Designing a minibinder against a ChrR cupin-like protein

The target is a bacterial ChrR Cupin-like domain-containing protein.

Target sequence: MNLRNNSDLQWIHFTDDKGRFDYPINYSGAVLSVQDDGHIDLLYRWEPDSYCHFHRHVCHTTSTVLQGELHVTDVDADGQTGEKRVRMAGDYAAKDPGDVHMEHGGPDGAVVLFHLYAPDGKLADFLGPDGEVLTTITLEDMTTGRIAQQAA

Starting binder sequence: MSEAERFLASAIQEIASEMGSHADDAEEAIALLARLYDNFRRQGADPDEVFRRVRQVLELLIEANRRDSSRWRR

Predicted starting complex, target first:
Amino acid sequence: MNLRNNSDLQWIHFTDDKGRFDYPINYSGAVLSVQDDGHIDLLYRWEPDSYCHFHRHVCHTTSTVLQGELHVTDVDADGQTGEKRVRMAGDYAAKDPGDVHMEHGGPDGAVVLFHLYAPDGKLADFLGPDGEVLTTITLEDMTTGRIAQQAA
Amino acid sequence: MSEAERFLASAIQEIASEMGSHADDAEEAIALLARLYDNFRRQGADPDEVFRRVRQVLELLIEANRRDSSRWRR
């Protein structure tokens, strides 16, 4: 069962081209559907043992792990890492705006389904290692591919 | 049987029908939906959202299996 390599989707690949982080950033996202009222479905995949950008959710987000493992570390307002947890296939979570996370794929990576409610089209703030906002990720960025230029 | 339990049973039956030629994939898909359903219920998610997400996941799984099964049988 191959949920990772759907060639019919437009995958946006995320990396750390400027070397801002001391861990590997290697994951991709694709838009599955967009509704006029601001509901958005995304499919994300993490490569094995690879991280997403340090980020803050700016819209209501639900996530469902479909394959592999997603390792999550919460980060508090003081930048201190909190509890770590492993989300296995079948896990569901709902998050309000404002939460800050680092996430990485397990030994076999991860595939995660996201549903976002973002009527203003703003999805997440990508943060630098010191918590500075590098960019705000938008729906337009995900549909055009410009995000790779902005986050790099 | 509750409406939610009936829906889950129907989704499992659909997996068996659509993916049964790939027994390991069908078993994995059934286990995924069962865990997902239990997780939604434990978190007290809105029932309409639960149905929507389970249906969406089911469709993704069936579509993925169809891509893998595109070859002709002889």

Every structure and binding effect described here is computed, not measured.

The first mutant is N39R/Q56L. In the starting design, which is the initial template, N39 of binder helix 2 grazes target G90, D91 and Y92, while Q56 of helix 3 hydrogen-bonds to target D41 and rests on target L113. The variant is predicted to bind far less avidly than the template. No reliable complex emerges. Leucine cannot hydrogen-bond to an aspartate, which may explain the loss, but the two mutations are not separated here.

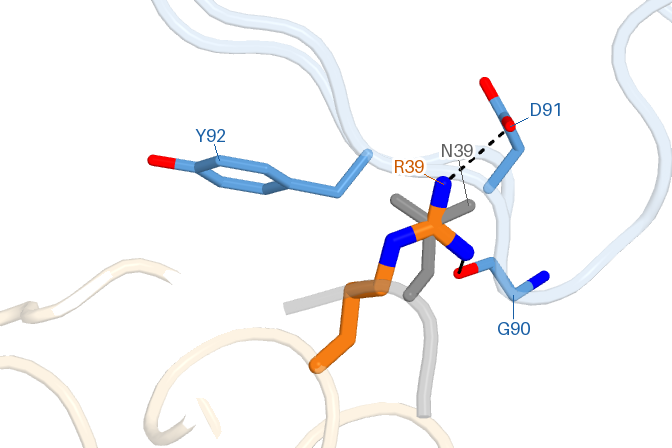
N39R beside target G90, D91 and Y92, with the old side chain in gray, the new one in orange and target residues in blue. Here and below, any dashes link polar atoms that lie close in one sampled model; only those that persist from model to model count as bonds in the text.

The mutant L32S/E49V alters binder L32, which lies against target L66 and A89, and binder E49, which only brushes target T62 and Y92. In the prediction, the pair appears highly detrimental to binding. The binder finds no convincing position on the target. A small polar serine would leave a nonpolar patch uncovered, although the valine may share the blame.

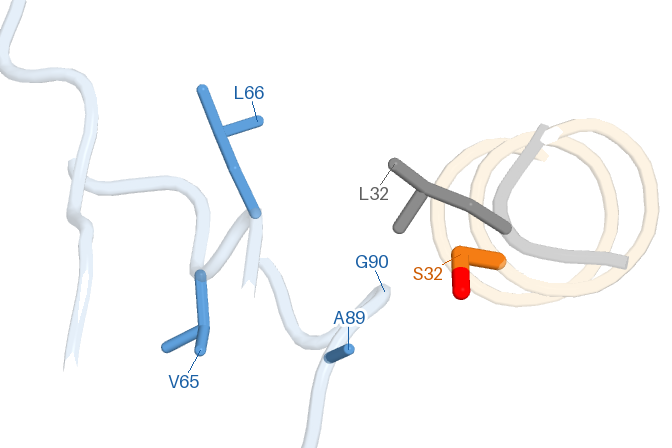
L32S overlaid on the template's pose, near target L66, A89 and G90.

L36A shortens a leucine of binder helix 2 that sits against target T64. Following this mutation, the target is expected to be bound far more weakly than by the template. The model cannot settle on a complex. Because the mutation stands alone, it shows that the leucine matters, probably by filling the space between the helix and the target's strands.

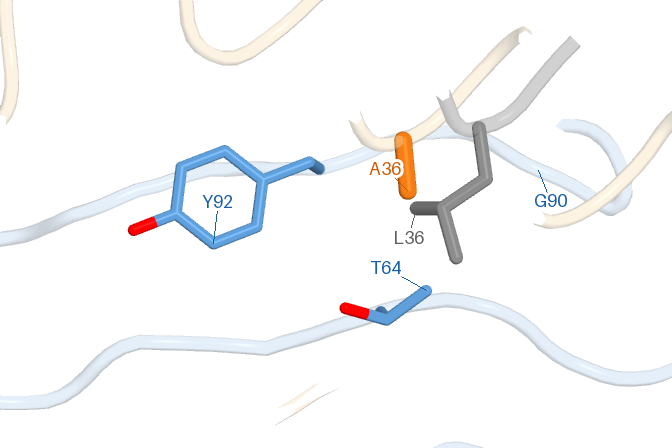
L36A with target T64, G90 and Y92.

In E28V/R35Q, binder E28 starts out against target M1, and binder R35 donates a hydrogen bond to the backbone of target A89. The variant is expected to bind much less avidly than the template. Its placement is too uncertain for contacts to be read. Both replacements are shorter and uncharged, so either may fall short of its partner, and valine is also a poor helix former.

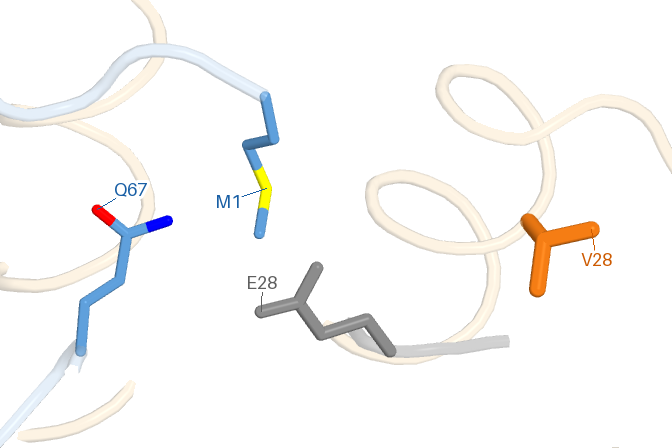
E28V overlaid on the template's pose, near target M1 and Q67.

L32F puts an aromatic ring in place of the binder leucine that meets target L66 and A89. The mutation appears severely detrimental to predicted binding. Again there is no trustworthy complex. Phenylalanine keeps the position hydrophobic, so the likely fault is its size or flat shape. Taken with the serine mutant, this suggests a site fitted closely to leucine.

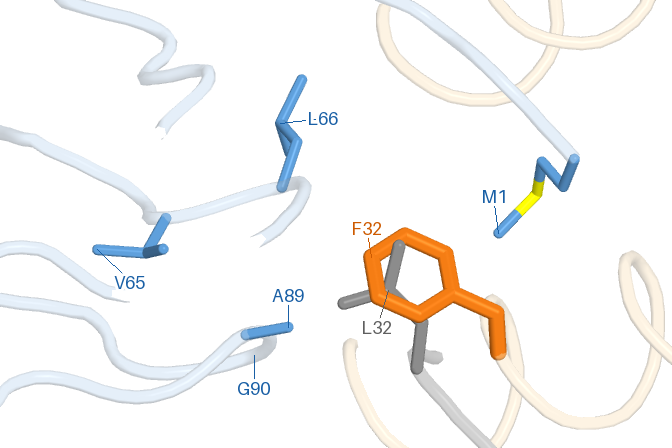
L32F with target M1, L66, A89 and G90.

A45I enlarges an alanine, in the loop between binder helices 2 and 3, that makes only glancing contact with target Y92. Following A45I, the target is predicted to be bound better than by the template. The isoleucine packs against Y92, and the added nonpolar contact with the ring probably accounts for the gain. The interface also adjusts elsewhere. Binder R52 forms a salt bridge with target D41, binder Q56 reaches target L32, and binder L36 trades target T64 for L66. Binder E28 leaves target M1, and binder Q43 loses its hydrogen bond to the Y92 backbone. This mutant becomes the template.

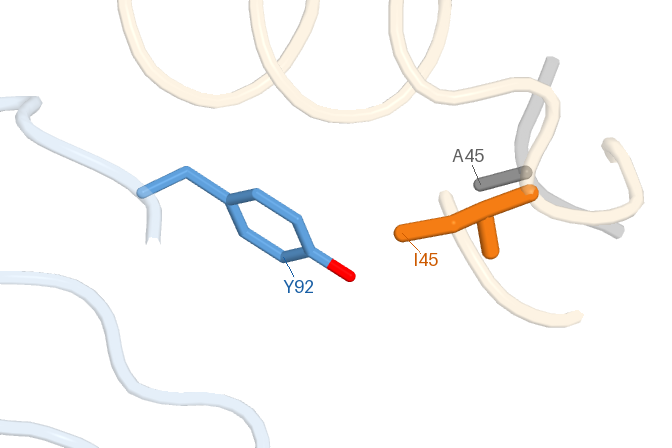
A45I beside target Y92, with the old binder overlaid on the new pose.

The mutant D25E/L60P changes binder D25, which touches target M1, and binder L60, which nestles against target L32 and L43. It is predicted to bind far less avidly than the template. No dependable binding mode is found. The proline is the stronger suspect, since it lacks the backbone NH needed within a helix and also removes a hydrophobic contact. The milder D25E is not tested alone.

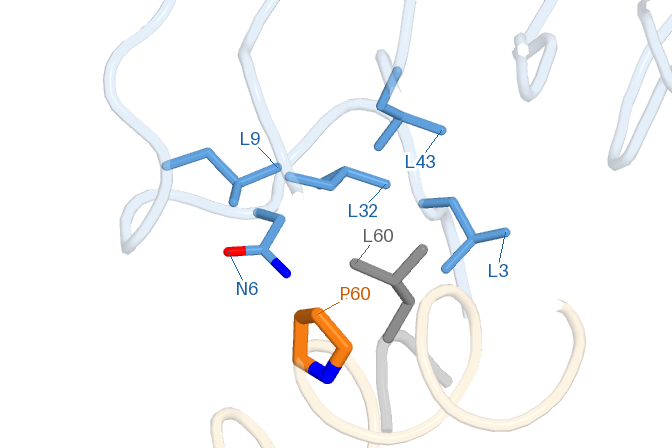
L60P overlaid on the template's pose, near target L3, L9, L32 and L43.

N39K/F40W replaces neighbors on binder helix 2. In the template, N39 hydrogen-bonds to the backbone of target G90, and F40 lies against target T64 and Y92. The combination appears strongly detrimental to modelled binding. It yields no credible complex. The double ring of tryptophan may be too bulky for this site, though the lysine's part cannot be told apart.

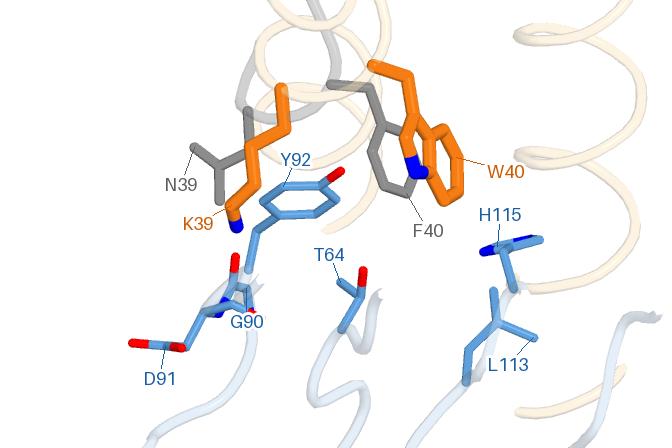
N39K/F40W overlaid on the template's pose, near target T64, G90, D91 and Y92.

R35K/F40Y changes binder R35, which hydrogen-bonds to the backbone of target A89 and covers target G90, along with binder F40, the ring against target T64 and Y92. With these mutations, the target is expected to be bound better than by the template. The lysine retains both of the arginine's contacts. The tyrosine keeps the ring's packing and adds a hydrogen bond to T64, while binder L36 loses touch with target L66. A hydroxyl is a natural partner for threonine, so the new bond is a plausible source of the gain, although neither mutation is isolated. Both are carried into the template.

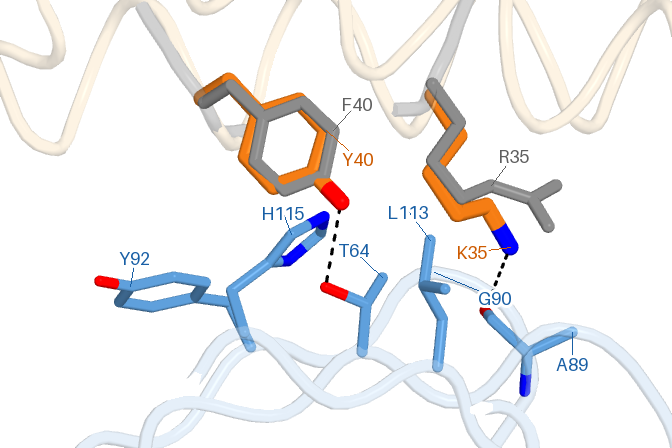
R35K/F40Y with target T64, A89, G90 and Y92.

L36V/L60M exchanges two binder leucines for other hydrophobic residues. L36 now contacts target T64 and G90, and L60 contacts target L32 and L43. The variant is predicted to bind much less avidly than the template. The valine keeps its partners, but the methionine only skims target L9 and L32, and the whole binder shifts. Binder E28 and L32 gain contacts with target M1 and A89, respectively, while binder K35 loses its hold on target A89 and G90, and the salt bridge from binder R52 to target D41 breaks. Hydrophobicity alone seems insufficient, with leucine's shape needed at one or both positions.

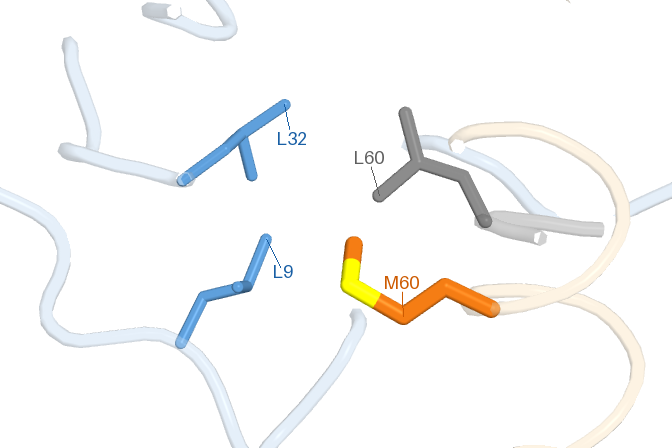
L60M near target L9 and L32, with the old binder overlaid on the new pose.

A64L/R67M lies toward the end of binder helix 3. A64 fits against target M1 and L3, while R67 hydrogen-bonds to the backbone of target N5 and touches N5 and S7. The pair appears detrimental to computed binding. The leucine gives up M1 and L3 for a faint contact with target V111, and the methionine rests on target N6 without a hydrogen bond. Binder D25 and Q56 also lose contact with target M1 and L32, respectively. The target's N-terminal segment may leave little room at binder position 64, and its polar residues probably suit arginine better than methionine.

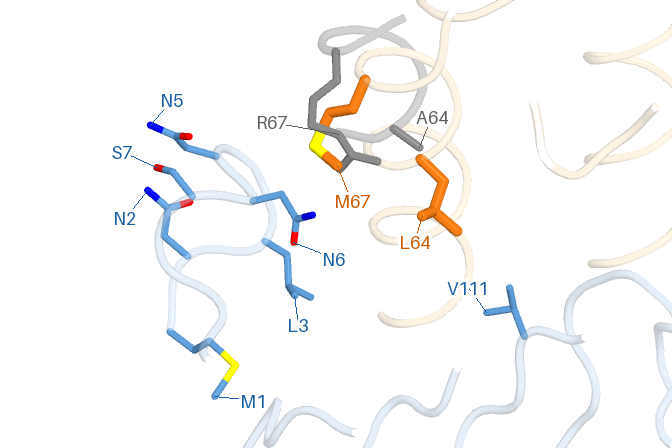
A64L/R67M with target M1, L3, N5, N6, S7 and V111.

In R53H/L61I, the original binder R53 lies against target H115, and binder L61 spans target M1 and L3. After these mutations, the target is predicted to be bound worse than by the template. The histidine keeps the contact with H115 and adds a hydrogen bond to it, but the isoleucine reaches only M1. Binder E28 and L32 pick up target M1 and A89, binder Q56 loses target L32, and binder E63 moves away from the like charge of target D8. Losing L3 may outweigh the gains, but these mixed changes give no clear explanation.

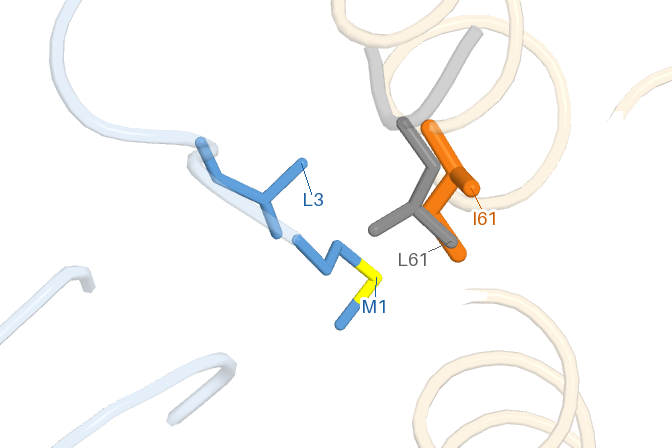
L61I with target M1 and L3.

N65H/D68E alters two binder residues at the edge of the interface. N65 just reaches target M1, and D68 lightly touches target M1 and N2. The variant is predicted to bind more avidly than the template. Both new side chains pack against M1, and the glutamate hydrogen-bonds to the backbone of N2. Binder E28 also packs against M1 and bonds to its backbone, as binder D25 loses its own bond there and binder A64 loses contact with target L3. The larger side chains seem to enclose the target's N-terminus more fully. The pair joins the template.

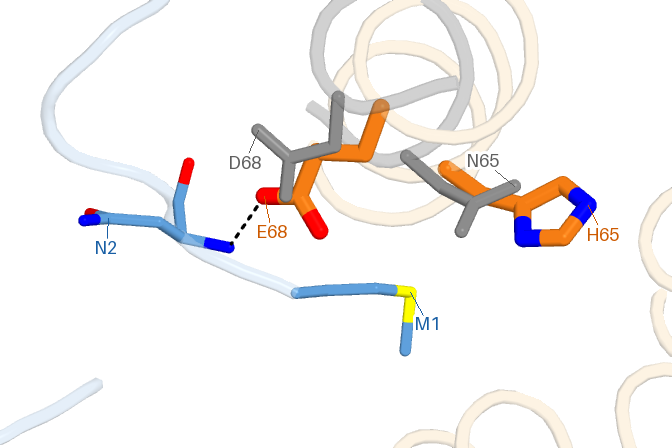
N65H/D68E with target M1 and N2.

E14T changes a glutamate on binder helix 1 that has no lasting contact with the target. The mutation appears inconsequential for predicted binding. The threonine makes no steady contact either, which probably explains the lack of effect. The template keeps E14.

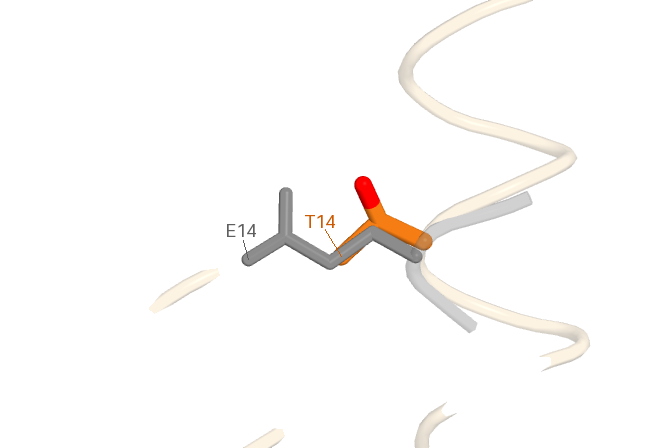
E14T, with no target residue near enough to be drawn.

L61Y/A64T changes binder L61, which lies on target M1 and L3, and binder A64, which now only grazes target M1, N2 and L3. Following these mutations, the target is expected to be bound far worse than by the template. The tyrosine has no stable contact with the target, and the threonine scarcely reaches N2. Binder H65 and E68 both lose M1, and the bond from E68 to N2 disappears. Extra bulk at one or both positions probably dislodges the target's N-terminus.

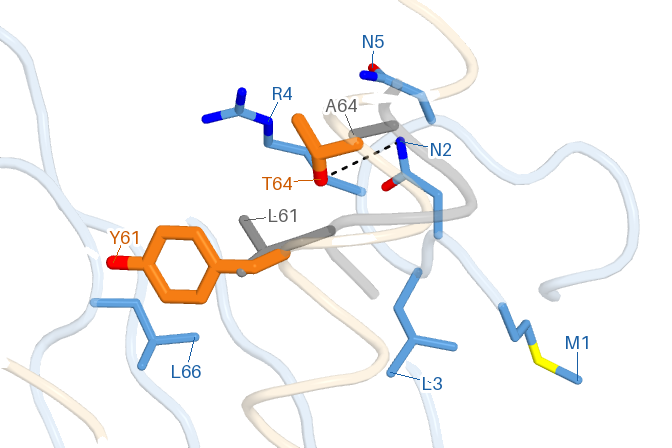
L61Y/A64T with target M1, N2 and L3.

N39R/Q43A replaces binder N39, which hydrogen-bonds to the backbone of target G90, and binder Q43, which leans on target Y92. The variant is expected to bind about as well as the template. The arginine loses the bond and only brushes target G90, D91 and Y92, while the alanine still contacts Y92. Binder L36 and R67 gain contacts with target T64 and N6, and binder E28 loses its bond to target M1. Since arginine is tolerated here, Q56L is the likelier cause of the first mutant's loss, though the templates differ. Neither mutation is kept.

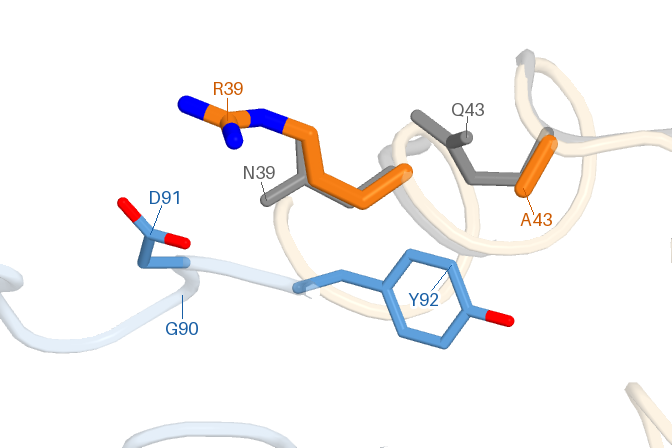
N39R/Q43A with target G90, D91 and Y92.

The best design overall carries R35K/F40Y/A45I/N65H/D68E. It is predicted to bind far better than the starting design, and its interface is modelled with confidence.

Final binder sequence: MSEAERFLASAIQEIASEMGSHADDAEEAIALLAKLYDNYRRQGIDPDEVFRRVRQVLELLIEAHRRESSRWRR

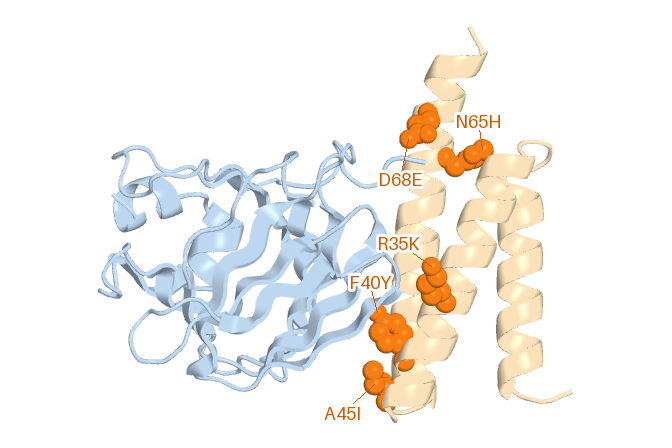
The final complex, with the target in pale blue, the binder in pale orange and the side chains that differ from the start as orange spheres.

Against this target, the predictions favor helices 2 and 3 laid across the strands, with leucines at binder positions 32, 36 and 60. L36 covers target L66 and G90, and L60 meets target L32 and L43. Binder L32 has no firm contact in the final model, but it did not tolerate phenylalanine. Target Y92 is best served by isoleucine at binder position 45 and tyrosine at 40, whose hydroxyl can bond to target T64. Target D41 calls for polar partners, supplied by binder R52 and Q56, and a long basic side chain suits binder position 35, beside target G90.

At the target's N-terminus, the predictions favor binder L61 against M1 and L3, a small residue at 64, and E28, H65 and E68 around M1, with binder R67 reaching target S7 and D8. Binder positions 14, 39 and 43 seem more forgiving. The changes to avoid, several of them inferred from paired mutations, are resizing or reshaping the interface leucines, putting proline in helix 3, adding bulk at 61 or 64, using tryptophan at 40, and making position 56 or 67 nonpolar.